# Reading a minibinder's interface with a histidine kinase

Our target is a multi-sensor hybrid histidine kinase from Actinoplanes, or possibly just one domain of it.

Here is its sequence: MPGEEHRRGIRARLDEIGGTEHPGPGRALVARLLRSYVTKTPPGIDRLAELCRAGDVEGVRDQAHALKGSATNLGVTALAVLFAELESAARAGRLPRTDALLSQVRATYEEVAPVCTRLAEELEGPAAP

And here is our starting design, a minibinder of 63 residues: MSEKAKKYLEEIRIVFSRFKTKEELRDWKPLFSPVAKGFEKEYGLDLDAFEEAFQEALKKLKN

The two are predicted to dock like this:
């Protein structure tokens, strides 16, 4: 199940910073990180798509790099790989013909977003689920 | 001076203390900055104190 793979990767990164400890400091903070990621990623992807359409190779490079960084830090490996492909293409002076790759980004984000939201809910809830 | 803001600032300091290198802490800070701004709006968290917590954590790391 893609959702289970996404969950495992995200959970592992959060465990590394101790944000999932129970009881422990950081659960509310990490839940807010996940919710912030869900809020900010769609407009970030929209901006990436706009830069691709505008032919702005340096803008695509920089935006893909930023989106890759956030995905990598939160363990969202599937998105990190796709953003890395866009960044790599832009560094080579190419703008990918972007319909297929951006469609993959959006489809993968649709798989990831509910995982992030469910994890945030778990961290906000009672400490013993 | 909100008690919730003080609590969240302390939690931020604790989480920052768990990073192992300056590079790792710098990479994570952009994910925390919007959260700190939200806490400022909701609870009055002092953003200068957030920056101080980040700089203090950086200073403790050797790499």
């Amino acid at each position: 199940m893609p959702g289970e793979e996404h969950r495992r990767g995200i959970r592992a990164r959060l465990d590394e910073i101790g944000g999932t400890e129970h009881p422990g400091p950081g659960r509310a903070l990490v839940a807010r990180l996940l919710r912030s990621y869900v809020t900010k990623t769609p407009p970030g992807i929209d901006r990436l798509a706009e830069l691709c359409r505008a032919g702005d190779v340096e803008g695509v490079r920089d935006q893909a790099h930023a989106l890759k960084g956030s995905a990598t830090n939160l363990g969202v490996t599937a998105l990190a790989v796709l953003f890395a492909e866009l960044e790599s293409a832009a560094r080579a002076g190419r703008l990918p013909r972007t319909d297929a790759l951006l469609s993959q980004v959006r489809a993968t984000y649709e798989e990831v977003a509910p995982v992030c939201t469910r994890l945030a809910e778990e961290l906000e809830g009672p400490a013993a689920p | 001076m909100s008690e919730k803001a003080k609590k969240y600032l302390e939690e931020i300091r604790i989480v920052f203390s768990r990073f192992k290198t300056k590079e790792e802490l710098r990479d994570w800070k952009p994910l925390f900055s919007p959260v700190a701004k939200g806490f400022e709006k909701e609870y009055g968290l002092d953003l200068d104190a957030f920056e101080e917590a980040f700089q203090e954590a950086l200073k403790k790391l050797k790499n």

The site on the target is almost entirely helical. It offers the hydrophobic side chains of I17, L29, L33 and L74, along with polar S36, S70 and N73 and positively charged R32 and K40. The binder's first helix lies against target I17, P25, A28 and L29, while its second runs from target N73 across to R32.

We will compare each variant with the best design so far, and every change we name is in the binder. All the structures and outcomes you will meet are computed, and none is measured at the bench.

## The second helix and the hydrophobic patch

We begin with F32K. In the starting design, this phenylalanine rests against target L29 and L33. With lysine there, predicted binding is weaker. The new side chain finds no lasting partner, and the binder settles into a different pose. A charged group is probably a poor replacement for a ring that lies against leucines.

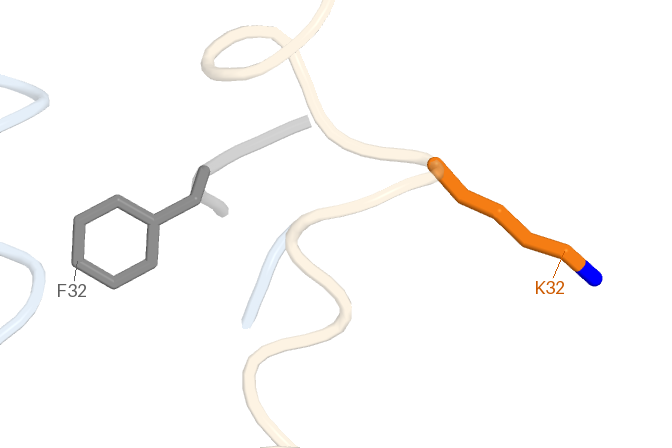
Close-up of F32K with the old binder laid onto the new pose, the old side chain gray and the new one orange; target residues, otherwise blue, are too distant to be drawn. Only one of the repeated predictions is pictured each time, with dashes for its possible hydrogen bonds; a bond that most other predictions lack is treated as absent in the text.

Now consider D27L+L31I. Binder D27 hydrogen-bonds through its backbone to target N73, and binder L31 sits against target S70, N73 and L74. This variant is predicted to bind far worse. It cannot be placed reliably on the target, so we have no new contacts to read, and we cannot divide the blame between the changes.

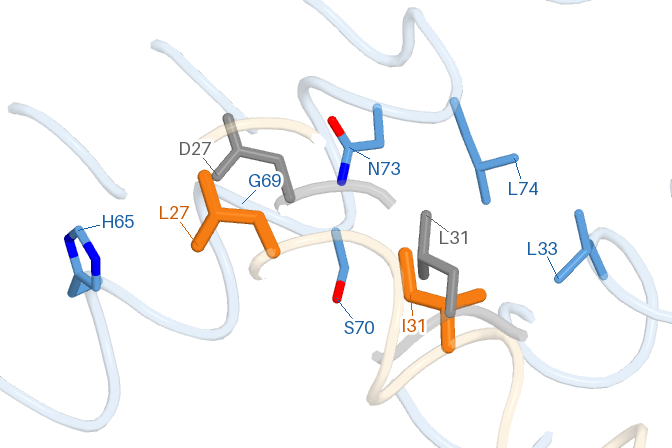
D27L+L31I, shown with target L33, H65, G69, S70, N73 and L74.

Further along the helix, F39L replaces a ring that touches target L29 and R32. Predicted affinity is higher, and we carry the change forward. The leucine touches only R32, which binder Y8 now reaches as well, while binder E11 leaves target P25. Perhaps the smaller side chain lets its neighbors settle more comfortably around the arginine.

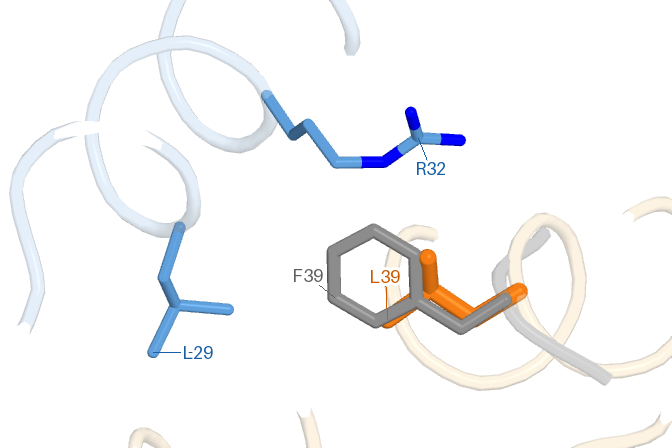
F39L beside target L29 and R32.

What about F32W, which puts a larger ring where phenylalanine meets target L29 and L33? This variant is expected to be a weaker binder. Tryptophan reaches the same leucines, and binder E24 gains a salt bridge to target R13, but the first helix's contacts rearrange. Binder Y8 trades target R32 for P25, for example, and binder V15 loses target L29. The extra bulk may disturb the surrounding fit, and F32 stays.

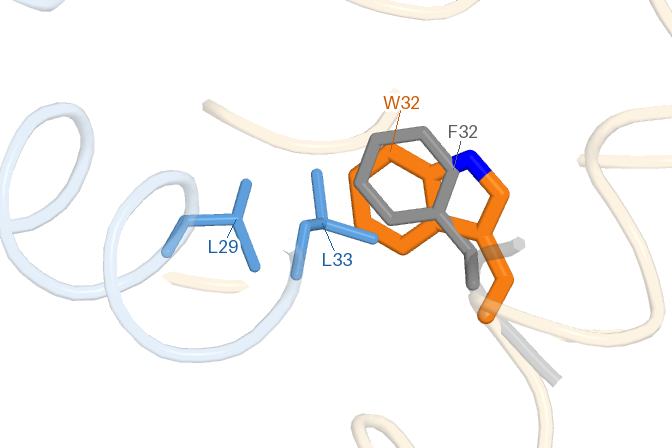
F32W beside target L29 and L33.

## The first helix and the target's basic residues

K7E reverses the charge of a first-helix residue that has no regular contact with the target. The change is computed to be favorable, so it joins F39L in the best design so far.

The glutamate has no regular partner either. Elsewhere, binder E11 returns to target P25, binder E24 pairs with target R13, and binder W28 hydrogen-bonds to target N73, while binder I14, R18 and F19 give up contacts. Added negative charge may suit a site bearing arginines and a lysine, but no direct contact explains the gain.

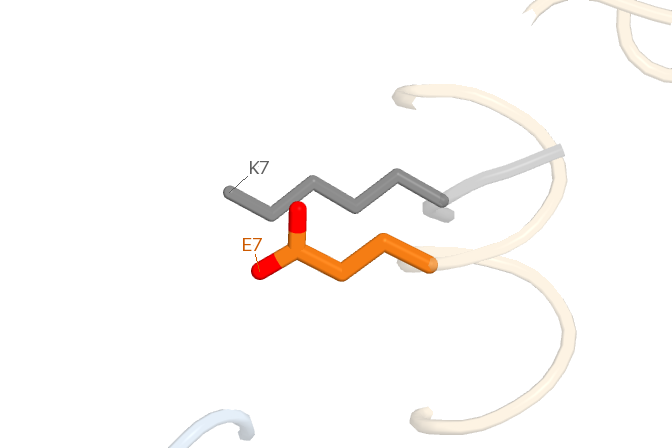
Close-up of K7E, with no target residue near enough to be drawn.

In P30E+L39R, we replace a proline that grazes target K40 and the leucine that leans on target R32. Predicted affinity is far lower, and no dependable bound arrangement emerges. An arginine facing R32 could well be repelled, although removing the proline may also alter the binder's backbone. We keep neither change.

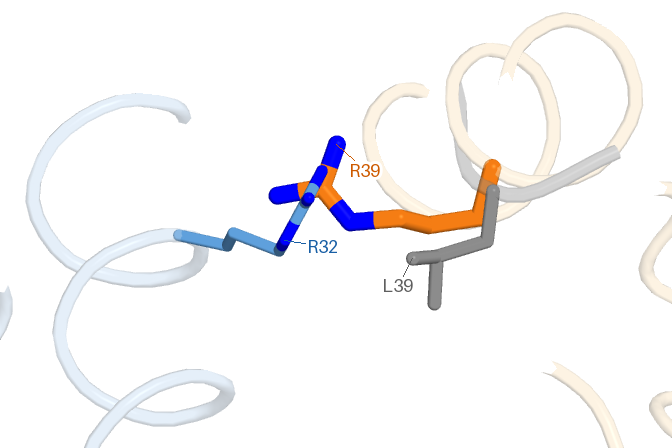
L39R near target R32, with the variant laid onto the earlier design's pose.

P34H+L39E puts the opposite charge in place of that leucine beside target R32, and also replaces a proline that brushes target S36 and K40. Predicted binding is much weaker, again without a trustworthy pose. You might have expected glutamate to pair with the arginine. It may be that position 39 needs nonpolar packing, but both charged replacements come with the loss of a proline, so the cause stays open.

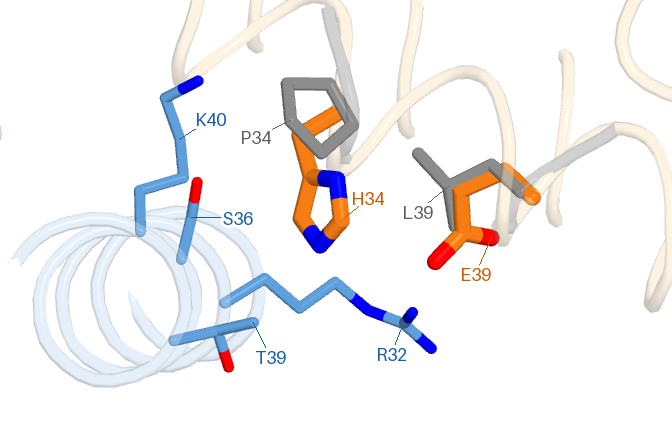
P34H+L39E laid onto the earlier design's pose, with target R32, S36, T39 and K40.

## Around target L29, R32 and L33

Let us return to the phenylalanine on target L29 and L33, this time with F32L. The variant is predicted to bind worse. Leucine reaches L33 but falls short of L29. Binder P34 gains contact with target K40, but binder L31 loses its packing against target Y37 and its backbone hydrogen bond to target S36. Taken with lysine and tryptophan, this suggests that position 32 needs both the hydrophobicity and the shape of phenylalanine.

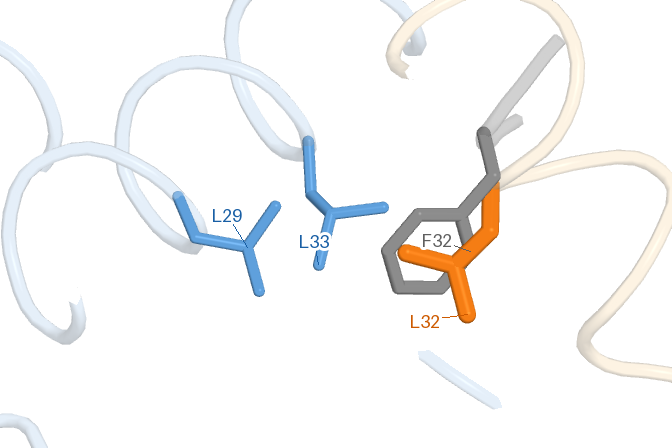
F32L, shown with target L29 and L33.

One helical turn away, V35I adds a single carbon to a valine nestled against target R32 and L33. Predicted affinity is much lower. Isoleucine keeps those partners, and binder I14, R18 and F19 even gain contacts. However, binder L31 loses target S36 and Y37, and binder W28 loses its hydrogen bond to target N73. The likely reading is a tight space, where a little more bulk shifts the second helix.

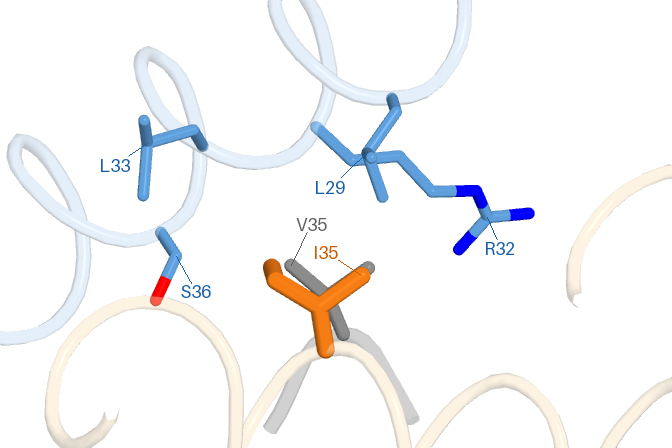
V35I among target L29, R32, L33 and S36.

Y43W exchanges one aromatic residue for another where the tyrosine only skims target R32. The change is computed to be unfavorable. Tryptophan skims the arginine in the same way, and nothing else is gained or lost, so the contacts do not account for this result.

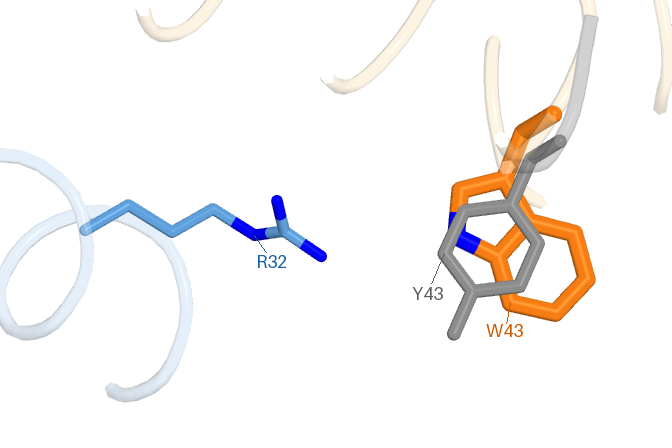
Y43W near target R32.

## From target N73 across to R32

With W28Q we turn to a tryptophan that lies against target I17, N73 and L74 and hydrogen-bonds to N73. The variant is expected to be a weaker binder. Glutamine preserves the interactions with N73 but no longer reaches I17 or L74, and binder F32 loses target L29. New contacts from binder D27 and L31 do not make up the difference. The broad nonpolar face of the ring seems to matter beyond its hydrogen bond, and W28 stays.

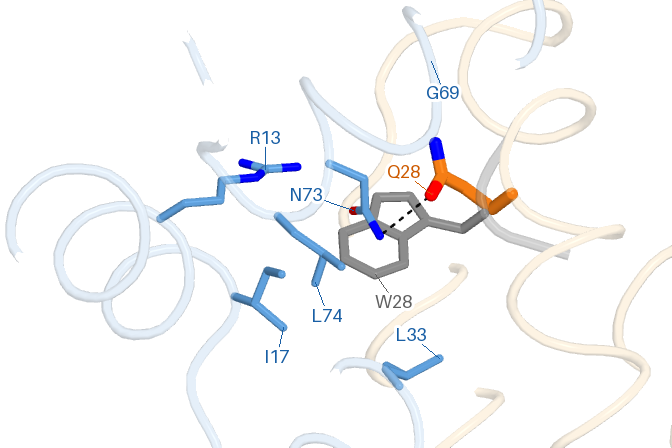
W28Q, shown with target R13, I17, L33, G69, N73 and L74.

V35E places an acid where valine meets target R32 and L33. Predicted binding is far weaker, and the binder has no well-defined position on the target. The arginine might look like an inviting partner, but glutamate would probably have to shed water and crowd its charge against the leucine.

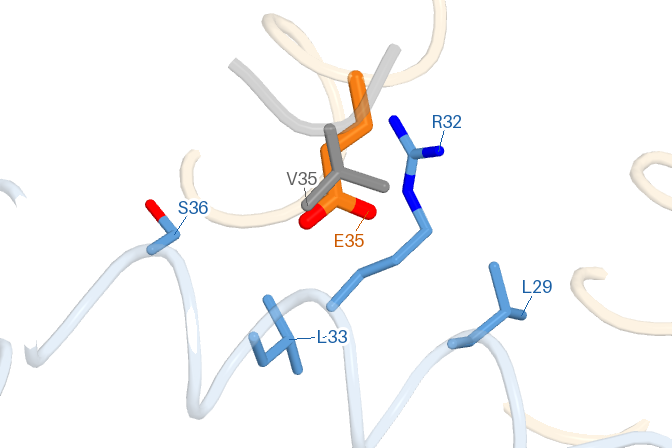
V35E, shown with target L29, R32, L33 and S36.

V35D offers a shorter acid, closer in size to the valine that sits on target R32 and L33. This change is computed to be strongly unfavorable, and it too leaves the pose uncertain. Length alone is therefore unlikely to be the problem. Burying a charge is costly, and aspartate is also a poor helix former.

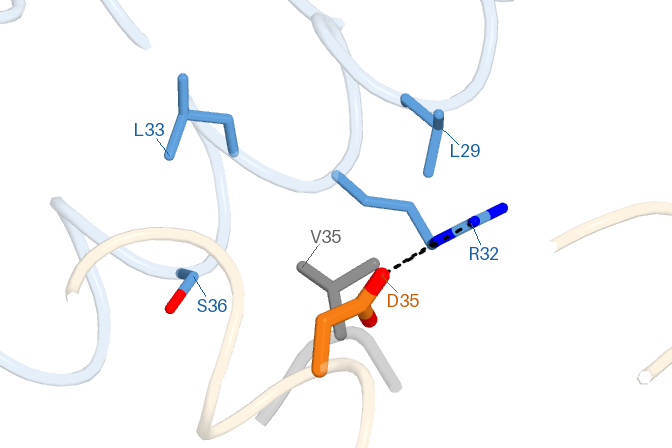
V35D among target L29, R32, L33 and S36.

Suppose we take V35M, giving that same spot against target R32 and L33 a flexible, nonpolar side chain. The variant is predicted to bind much worse. Methionine keeps those neighbors, adds target L29 and makes a backbone hydrogen bond to target S36. Meanwhile the first helix's contacts shift, binder E24 loses its salt bridge to target R13, and binder W28 loses its hydrogen bond to target N73. As with isoleucine, a larger residue seems to fit at the expense of the wider interface, so we keep valine.

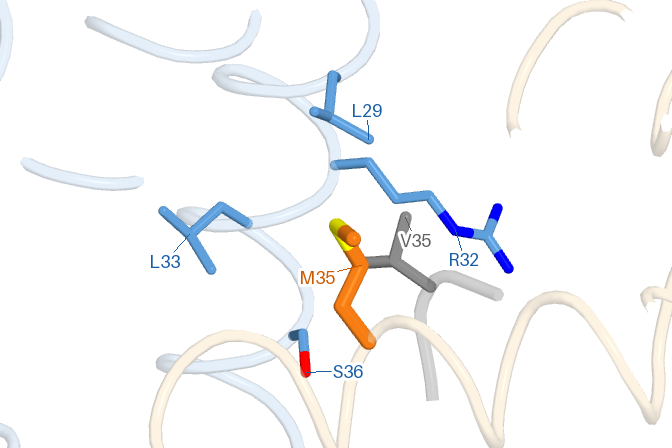
V35M beside target L29, R32, L33 and S36.

E42I replaces a glutamate that forms a salt bridge with target R32. Predicted affinity is lower. Isoleucine makes only glancing contact with the arginine, and the missing charge pair is the simplest explanation. The best design so far still carries just K7E+F39L.

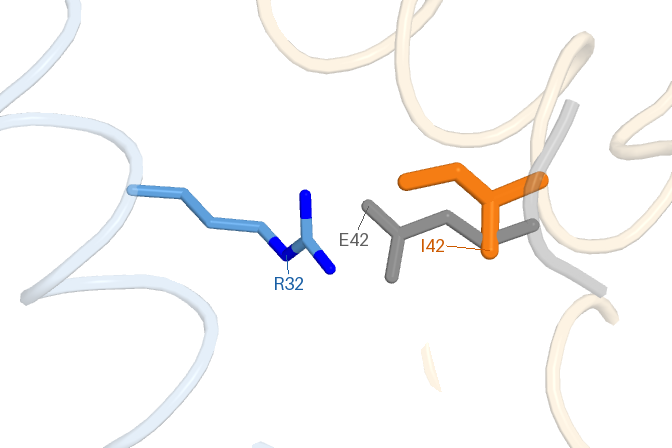
E42I near target R32.

## The binder's loop and the surface near target L74

F19A+L31I pairs a loop change with a helix change. Binder F19 lightly brushes target I17, while binder L31 rests on target Y37 and L74 and hydrogen-bonds through its backbone to target S36. Predicted binding is far stronger, and we keep both changes.

The alanine makes no persistent contact. The isoleucine retains the bond to S36 and fits against target L33, S70 and L74. Nearby, binder E23 hydrogen-bonds to target H65, and binder D27 meets target G69. Target N73 now bonds to the backbone of binder E24 and no longer to binder W28. The start of the second helix may be seating more closely, but we cannot credit either change alone. Recall that L31I fares very differently alongside D27L in the starting design, so its company appears to matter.

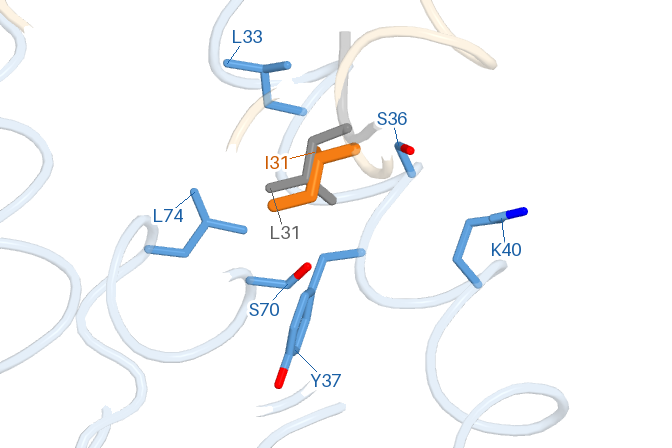
L31I among target L33, S36, Y37, K40, S70 and L74.

## The interface as a whole

That variant is our overall best. It carries K7E+F19A+L31I+F39L, its predicted affinity is far higher than that of the start, and its interface is modelled with confidence.

Here is its sequence: MSEKAKEYLEEIRIVFSRAKTKEELRDWKPIFSPVAKGLEKEYGLDLDAFEEAFQEALKKLKN

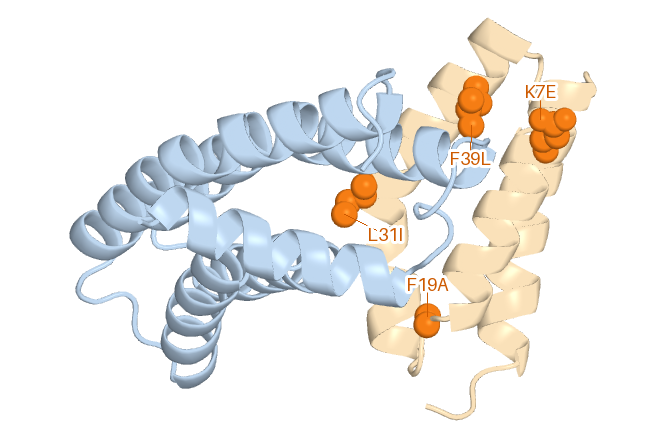
The whole final complex, with the target pale blue, the binder pale orange and the side chains that differ from the start as orange spheres.

So what does this target want? The predictions favor a closely fitted hydrophobic face on the binder's second helix. That means tryptophan at 28 against target I17, N73 and L74, phenylalanine at 32 across target L29 and L33, and a compact valine at 35. Leucine is preferred to phenylalanine at 39, and isoleucine at 31 is favored together with alanine at 19.

Around that face, the predictions favor glutamate at binder position 42 to pair with target R32, and glutamate over lysine at binder position 7. In the final model, binder E23 and E24 add polar contacts and binder Y8, I12 and V15 add packing, although no variant tests them directly.

The predictions argue most strongly against extra bulk or negative charge at binder position 35. They also discourage giving up the rings of W28 and F32, placing tryptophan at 43, and combining a charge at 39 with the loss of P30 or P34. On this surface, they favor a side chain that fits its space and leaves its neighbors well seated.